How does a small helical protein hold on to a surface that mixes greasy side chains with small polar ones and stretches of backbone? The greasy parts call for close packing, while any polar group that gets covered needs a partner to replace the water it loses. That is the problem posed by a site of strands and loops on 5-hydroxyisourate hydrolase, the target of this 63-residue minibinder.

The target sequence is: MTISTHVLDSTTGRPAAGVGVKLEAGGAVVAAQTDGDGRIAALPTPGEGVYRLVFDLDGRSGFYPEVVITFRVSDPAAHYHVPLLLSPFAYSTYRGS

The starting binder is: SDNYDAFSDEELEEAAVELLREFRRDSGGGMTLGQAREIYSMFMATPREDKRNFLRALVRALQ

A model of the two together, with the target as the first chain:
């Protein structure tokens, strides 16, 4: 199935469009950018294992040039929604719906 | 969803609590209590003039 994300800027109250995101799993890398609603709807999960979402925030965040979210995919048939809520000096992530 | 302009500080804090309860109740079980507390701490640390936008971002995250 897939991984999705949603990048939200808590300072503006708006999604963050055009954010470069890389999905790393094993030796493979898949790159995409968030759309006009701050979303990437589908990144592939070909197998179980440890995945990393790497958010390029240079030019958006003065404090965080990059955020890396590492998580485990135990069921590659499932969908994993992994959003990023960004503030100037903090961020949060969770598994959403 | 953009009615926060008229909210007092107390009403904004209450809205944050209610949104985070909705995150915890609505999902197939994604957000832990610890994660919700961290987001609430981010909200409380947000400057007063930006707290309304913080709540708007949370509302967008539920959609």
């Amino acid at each position: 199935m897939t991984i999705s994300t949603h990048v939200l800027d808590s300072t503006t109250g708006r999604p963050a469009a055009g954010v470069g995101v890389k999905l790393e799993a094993g030796g493979a890398v898949v790159a995409a950018q968030t759309d006009g609603d701050g979303r990437i709807a589908a990144l592939p999960t070909p197998g179980e294992g440890v995945y990393r979402l790497v958010f390029d925030l240079d030019g958006r965040s003065g404090f965080y040039p990059e955020v890396v979210i590492t998580f485990r995919v135990s069921d590659p048939a499932a969908h994993y929604h992994v959003p990023l809520l960004l503030s100037p000096f903090a961020y949060s992530t969770y598994r959403g719906s | 969803s953009d009615n926060y302009d008229a909210f007092s500080d107390e009403e904004l804090e209450e809205a944050a609590v209610e949104l985070l309860r909705e995150f915890r109740r609505d999902s197939g079980g994604g957000m832990t209590l610890g994660q919700a507390r961290e987001i609430y701490s981010m909200f409380m640390a947000t400057p007063r003039e930006d707290k309304r936008n913080f709540l708007r971002a949370l509302v967008r995250a539920l959609q």

Every structure and every effect on binding described here comes from computer prediction, and none has been measured. Each candidate is made from the running best, initially the starting binder, and compared with it.

## Candidate 1: Q35Y

Is binding preserved, improved or reduced following Q35Y in the binder's second helix? Greatly reduced, the prediction says. The binder's Gln35 rests against the target's Tyr94, but with tyrosine in its place no reliable bound arrangement emerges. The rigid ring may be too bulky here. Glutamine stays.

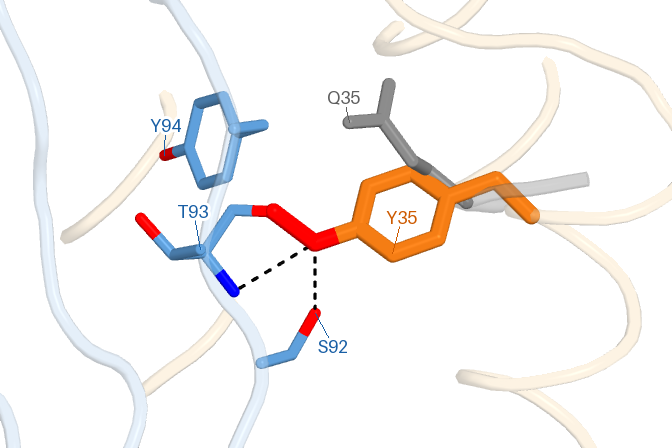
Q35Y beside the target's Ser92, Thr93 and Tyr94, with the old side chain in gray, the new one in orange and target residues in blue. Only one of the repeated predictions is pictured each time, with dashes for its possible hydrogen bonds; some don't hold up in repeat predictions, and the text doesn't count them.

## Candidate 2: R56Q

The R56Q variant and the running best bind about equally: true or false? True, as modelled. On the binder's third helix, arginine and glutamine alike only graze the target's Gly13, so the positive charge seems to contribute little. The substitution is not carried forward.

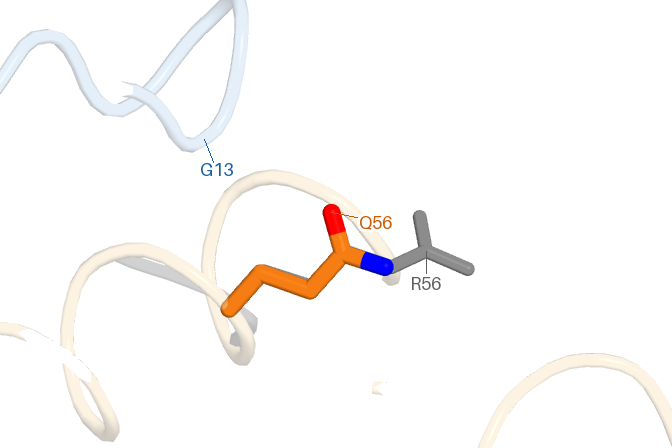
R56Q near the target's Gly13.

## Candidate 3: A57L

What is the expected outcome of A57L, one position further along? Probably much weaker binding. The binder's Ala57 sits against the target's Ser10 and Gly13, and the leucine variant cannot be placed with confidence. Glycine lets a helix come very close, which may leave room for little more than a methyl group. Alanine stays.

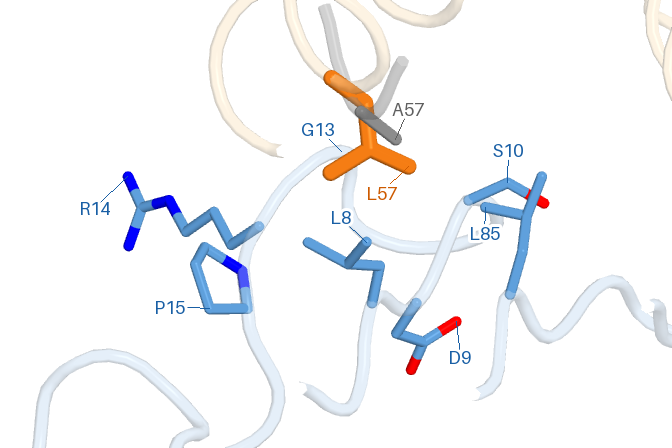
A57L among target residues including Leu8, Ser10, Gly13 and Pro15.

## Candidate 4: E38H

In what direction, if any, would E38H move binding? Upward, by prediction. On the second helix, the binder's Glu38 has no lasting contact with the target. Histidine hydrogen-bonds to the backbone of the target's Tyr91 and lies against Ser92, while the binder's Gln63 gains a backbone hydrogen bond to the target's Arg39. A flat ring with polar nitrogens plausibly suits this strand because it can both pack and bond. E38H enters the running best.

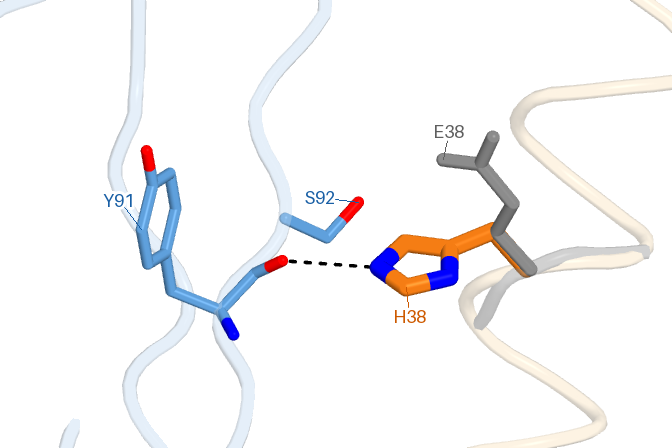
E38H beside the target's Tyr91 and Ser92.

## Candidate 5: G30Q

Does G30Q, in the loop between the binder's first two helices, preserve, improve or reduce binding? Predicted binding is preserved. Glutamine leans on the target's Arg95, which glycine only brushes, but the binder's Gln35 comes away from the target's Tyr94. Gain and loss may cancel, and glycine is retained.

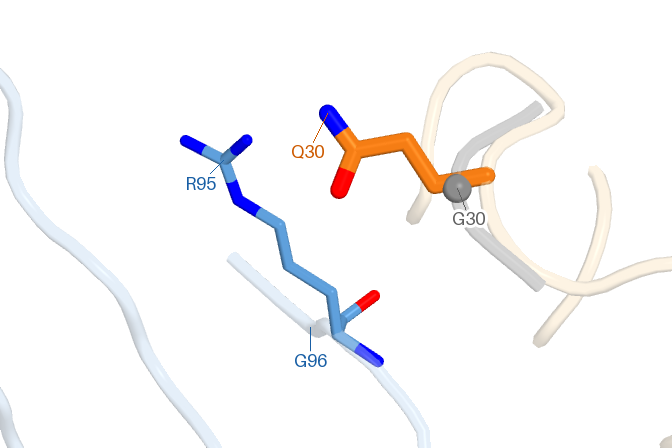
G30Q beside the target's Arg95 and Gly96.

## Candidate 6: G30A

Is it true that the G30A variant binds about as well as the running best? Yes, in the prediction. Like glycine, alanine hardly reaches the target's Arg95. The binder's Gln35 again loses its packing against the target's Tyr94, which suggests that this contact alone can be spared. The running best stands.

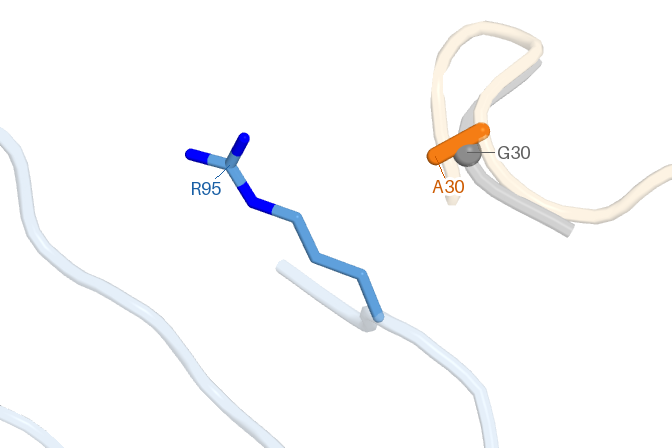
G30A near the target's Arg95.

## Candidate 7: Q35D+R56V

What should we expect of Q35D+R56V? Probably diminished binding. Aspartate gives up glutamine's contact with the target's Tyr94, whereas valine meets the target's Gly13 as arginine now does. Backbone hydrogen bonds from the binder's Asp26 and Gln63 to the target's Ser97 and Arg39 also disappear, as does packing of the binder's Asn53 against the target's Gly13. A short, charged side chain may sit poorly beside an aromatic ring, but neither substitution is tested alone. Both are dropped.

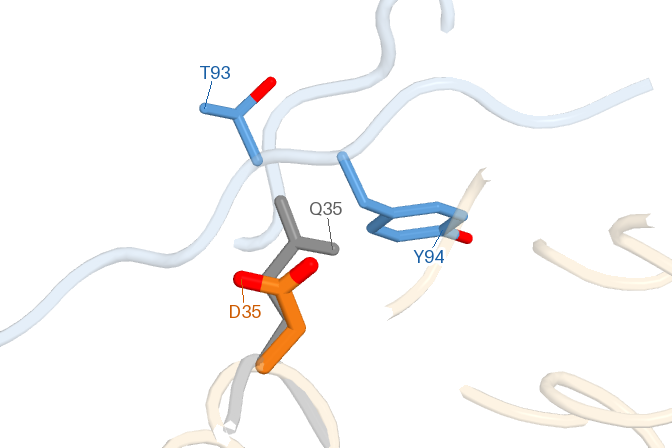
Q35D beside the target's Thr93 and Tyr94.

## Candidate 8: A61L

Which way, if any, would A61L move binding? Computed binding rises. Near the end of the third helix, the binder's Ala61 reaches only the target's Leu8, while leucine spans Leu8, Pro83 and Leu85. Covering this nonpolar patch is the likely benefit. The binder's Ala57 now meets the target's Leu8 too, and the binder's Asp26 trades its backbone hydrogen bond to the target's Ser97 for another hydrogen bond to that residue. A61L is carried forward.

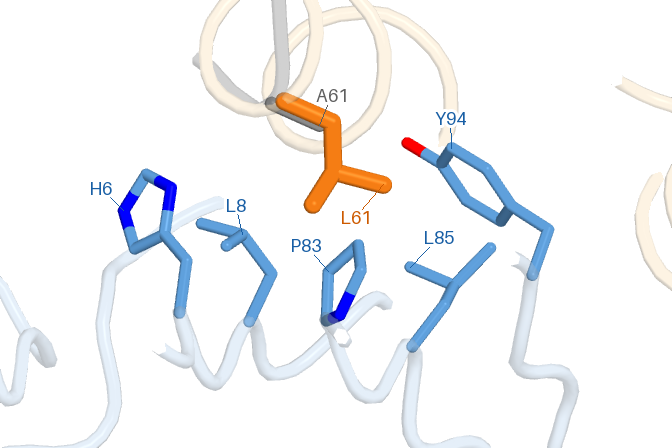
A61L with target residues including Leu8, Pro83 and Leu85.

## Candidate 9: M42W

Is binding preserved, improved or reduced after M42W in the second helix? It is predicted to be sharply reduced. The binder's Met42 fits against the target's Leu85, Ala90 and Tyr91, and tryptophan yields no convincing complex. Methionine can presumably bend to follow a surface that a broad, rigid ring cannot. Methionine stays.

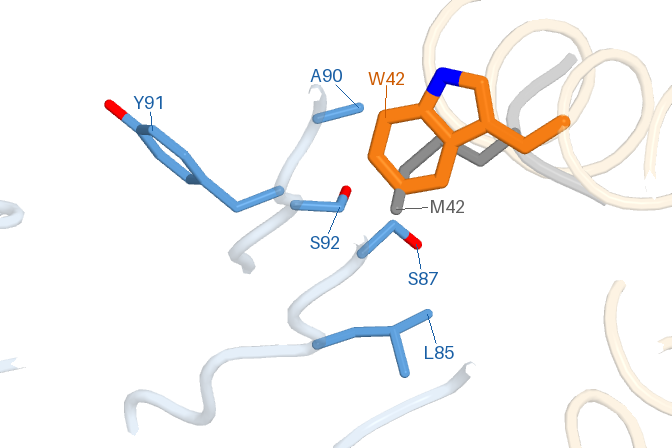
M42W with target residues including Leu85, Ala90 and Tyr91.

## Candidate 10: I39E

True or false: I39E leaves binding about where it is? False; modelled binding is far worse. The binder's Ile39, also on the second helix, presses against the target's Ser92, and with glutamate the binder's placement becomes uncertain. A likely reason is the cost of burying a charge without a partner. Isoleucine is retained.

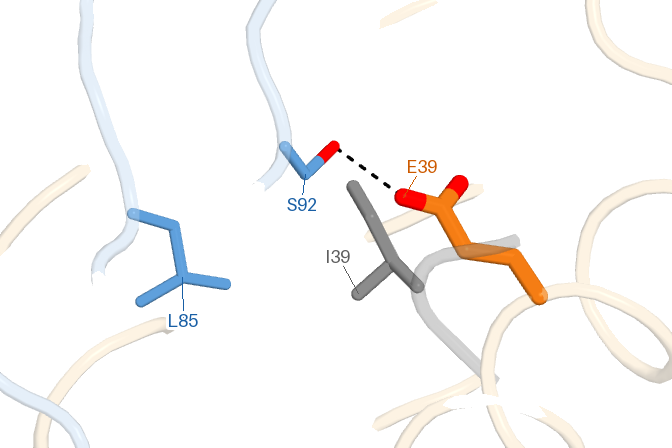
I39E near the target's Leu85 and Ser92.

## Candidate 11: D50H

What is the expected result of D50H in the third helix? Probably unchanged binding. The binder's Asp50 skims the target's Ser10 and Thr11, and histidine settles more closely against Thr11. This added contact brings no evident benefit, so it is not adopted.

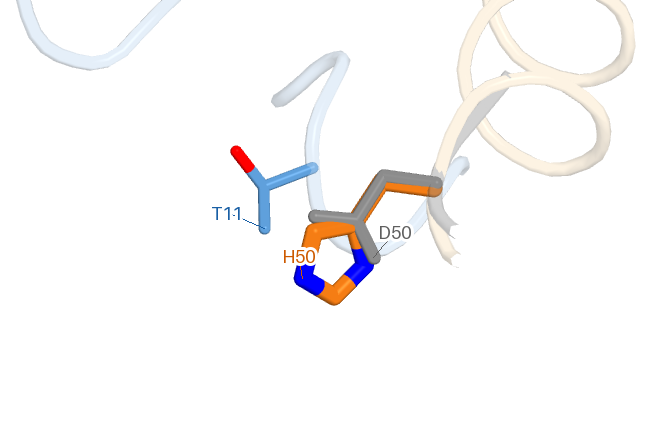
D50H beside the target's Thr11.

## Candidate 12: F23V+G30I

In what direction, if any, would F23V+G30I shift binding? Downward, as computed. On the first helix, valine still touches the target's Tyr94 as phenylalanine does. In the loop, isoleucine rests on the target's Arg95, where glycine only brushes Tyr94 and Arg95. The binder's Asp26 regains its backbone bond to the target's Ser97, and the binder's Ala57 shifts from the target's Leu8 to Ser10. Valine may cover the tyrosine less well, or isoleucine may strain the loop, but the pair does not separate these possibilities. Neither is kept.

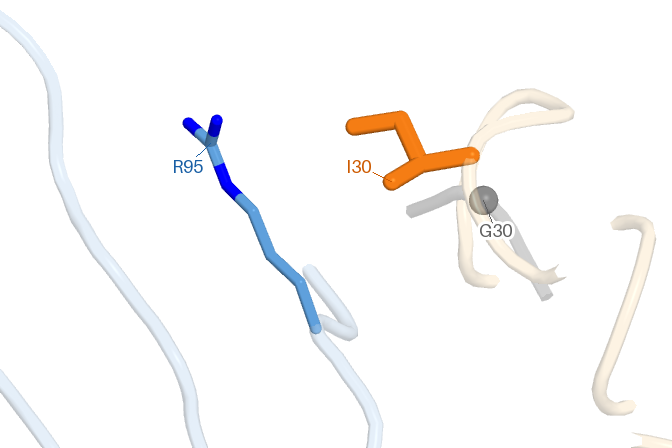
G30I beside the target's Arg95.

## Candidate 13: D2P+D50L

Does D2P+D50L preserve, improve or reduce binding? It improves predicted binding. Binder position 2 makes no stable contact as either residue, and leucine at 50 only skims the target's Ser10 and Thr11, as aspartate does. The contacts do not explain the gain, and neither substitution can be credited alone. Both join the running best.

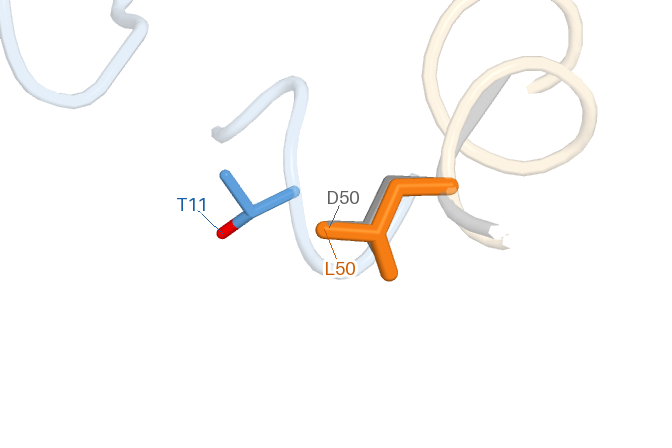
D50L near the target's Thr11.

## Candidate 14: M42W

On this updated running best, M42W makes little difference to binding: true or false? False; the prediction is again far worse. This time tryptophan finds a position, touching the target's Leu85, Ser87 and Ala90 and hydrogen-bonding to Ser87, but it lacks methionine's contact with Tyr91. The binder's His38 loses its hold on the target's Tyr91 and Ser92, and the binder's Gln35 leaves the target's Tyr94. The large ring appears to disturb the second helix, at a cost that a salt bridge gained between the binder's Arg60 and the target's Asp37 does not repay. Methionine stays.

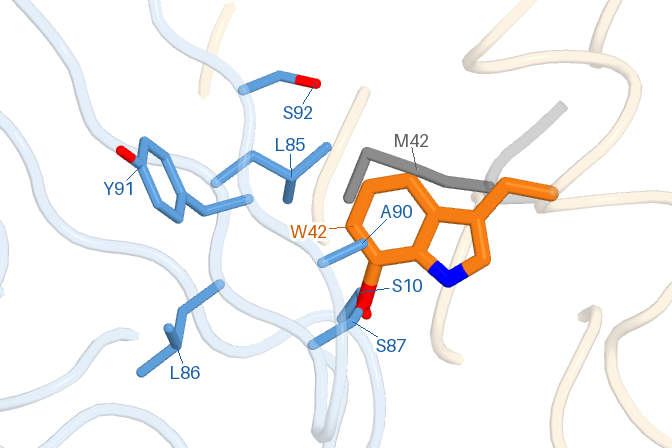
M42W among target residues including Leu85, Ser87, Ala90 and Tyr91.

## Candidate 15: F54A

What outcome should we expect from F54A in the third helix? Probably a large loss of binding. Alanine keeps the backbone-to-backbone hydrogen bond with the target's Ser10 but loses the ring's packing against Ser10 and Leu85. The binder's Met42, Ala57 and Arg60 gain contacts with the target's Ser92, Ser10 and Asp37, respectively, yet these apparently cannot replace the lost nonpolar surface. Phenylalanine is retained.

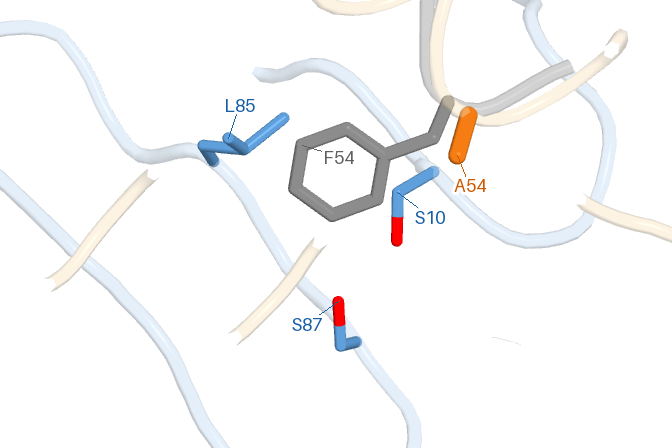
F54A with the target's Ser10, Leu85 and Ser87.

## Candidate 16: A57W

Which way, if any, would A57W push binding? Steeply downward, in the model. The binder's Ala57 now nestles against the target's Leu8 and Gly13, and tryptophan leaves no dependable picture of the complex. As with leucine, crowding is the likely cause. Alanine stays.

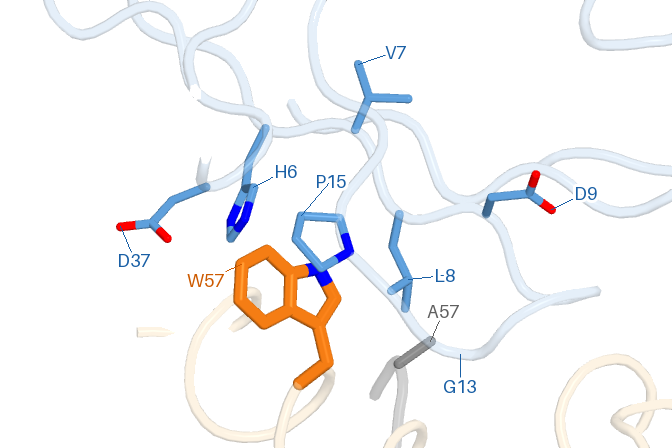
A57W among target residues including Leu8, Gly13, Pro15 and Asp37.

## Candidate 17: F23M

Is binding preserved, improved or reduced following F23M? Improved, according to the prediction. Both side chains lie against the target's Tyr94, and with methionine the binder's Asp26 adds a backbone hydrogen bond to the target's Ser97. A long, flexible side chain may maintain the packing while letting the first helix settle against the target's tail, something the shorter valine might do less well. F23M is carried forward.

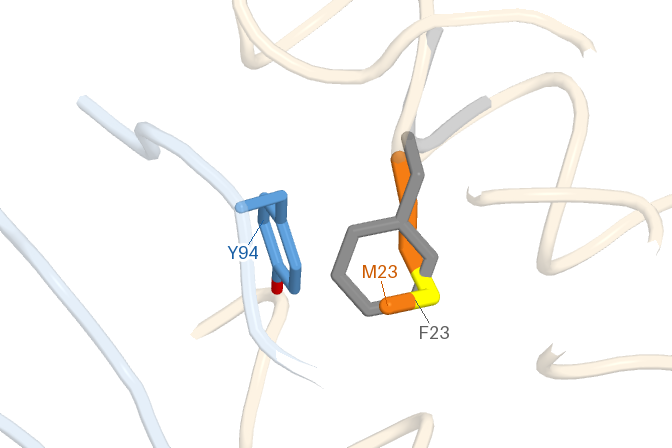
F23M beside the target's Tyr94.

## Candidate 18: Q35N

The Q35N variant and the running best bind about equally: is that so? It is, as computed. The binder's Gln35 now hydrogen-bonds to the backbone of the target's Thr93 as well as touching Tyr94. Asparagine keeps only the packing, and the backbone bond between the binder's Gly30 and the target's Arg95 also goes. A shorter neutral amide seems adequate even so, but glutamine remains.

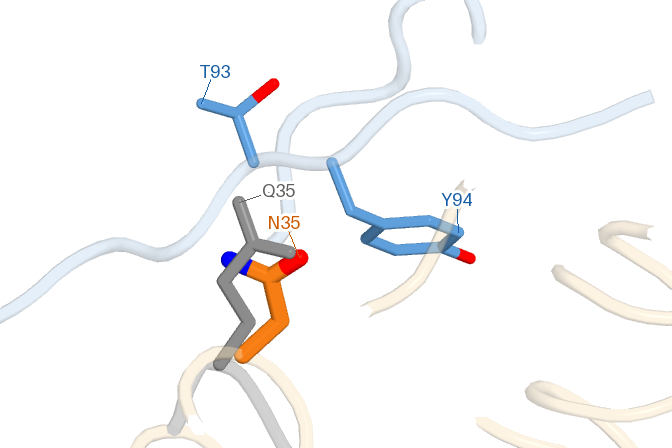
Q35N beside the target's Thr93 and Tyr94.

## Candidate 19: A57G

What is the expected effect of A57G? Probably no change in binding. Glycine only grazes the target's Leu8 and Gly13, where alanine fits snugly. Taken with leucine and tryptophan, this suggests that smallness matters more here than the methyl group's contacts. Alanine is kept.

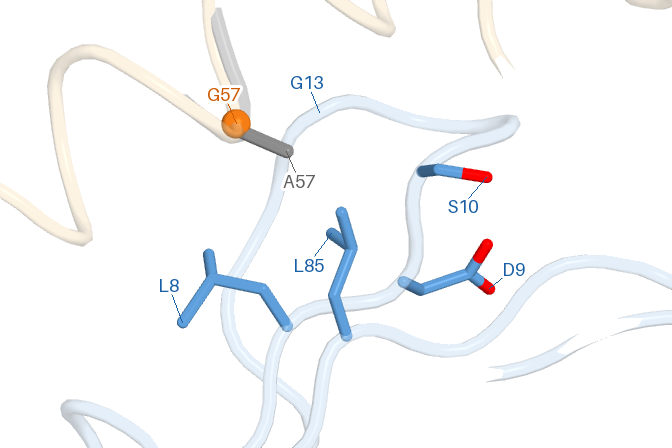
A57G with target residues including Leu8, Ser10 and Gly13.

## The resulting design

The best design overall is candidate 17, which carries D2P+F23M+E38H+D50L+A61L. It is predicted to bind far better than the start, and its interface is modelled with confidence.

Its sequence is: SPNYDAFSDEELEEAAVELLREMRRDSGGGMTLGQARHIYSMFMATPRELKRNFLRALVRLLQ

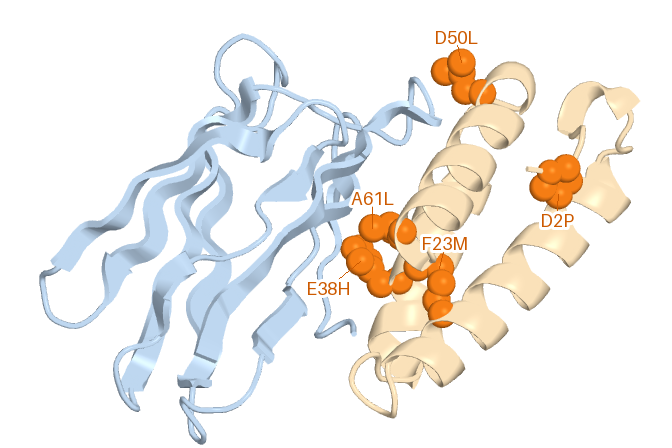
The whole final complex, with the target in pale blue, the binder in pale orange and the side chains that differ from the start as orange spheres.

## What this target wants

The predictions favor nonpolar side chains of well-matched size around the target's Leu8, Pro83 and Leu85, supplied by the binder's Met42, Phe54 and Leu61. Along the target's Tyr91 to Tyr94, they favor histidine at binder position 38 to bond with the backbone, isoleucine at 39, flexible methionine at 23 and a neutral amide at 35. Binder position 57, close to the target's Gly13, is best left as alanine or glycine. Hydrogen bonds from the binder's Asp26, Asn53 and Gln63 round out the modelled interface, though these positions are never varied.

The changes to avoid, by prediction, are bulk at binder position 57, tyrosine at 35, tryptophan at 42, a negative charge at 39 and trimming Phe54 to alanine. The single substitutions tried at binder positions 30, 50 and 56 make little difference, while Pro2 and Leu50 are favored as a pair for reasons the contacts do not reveal.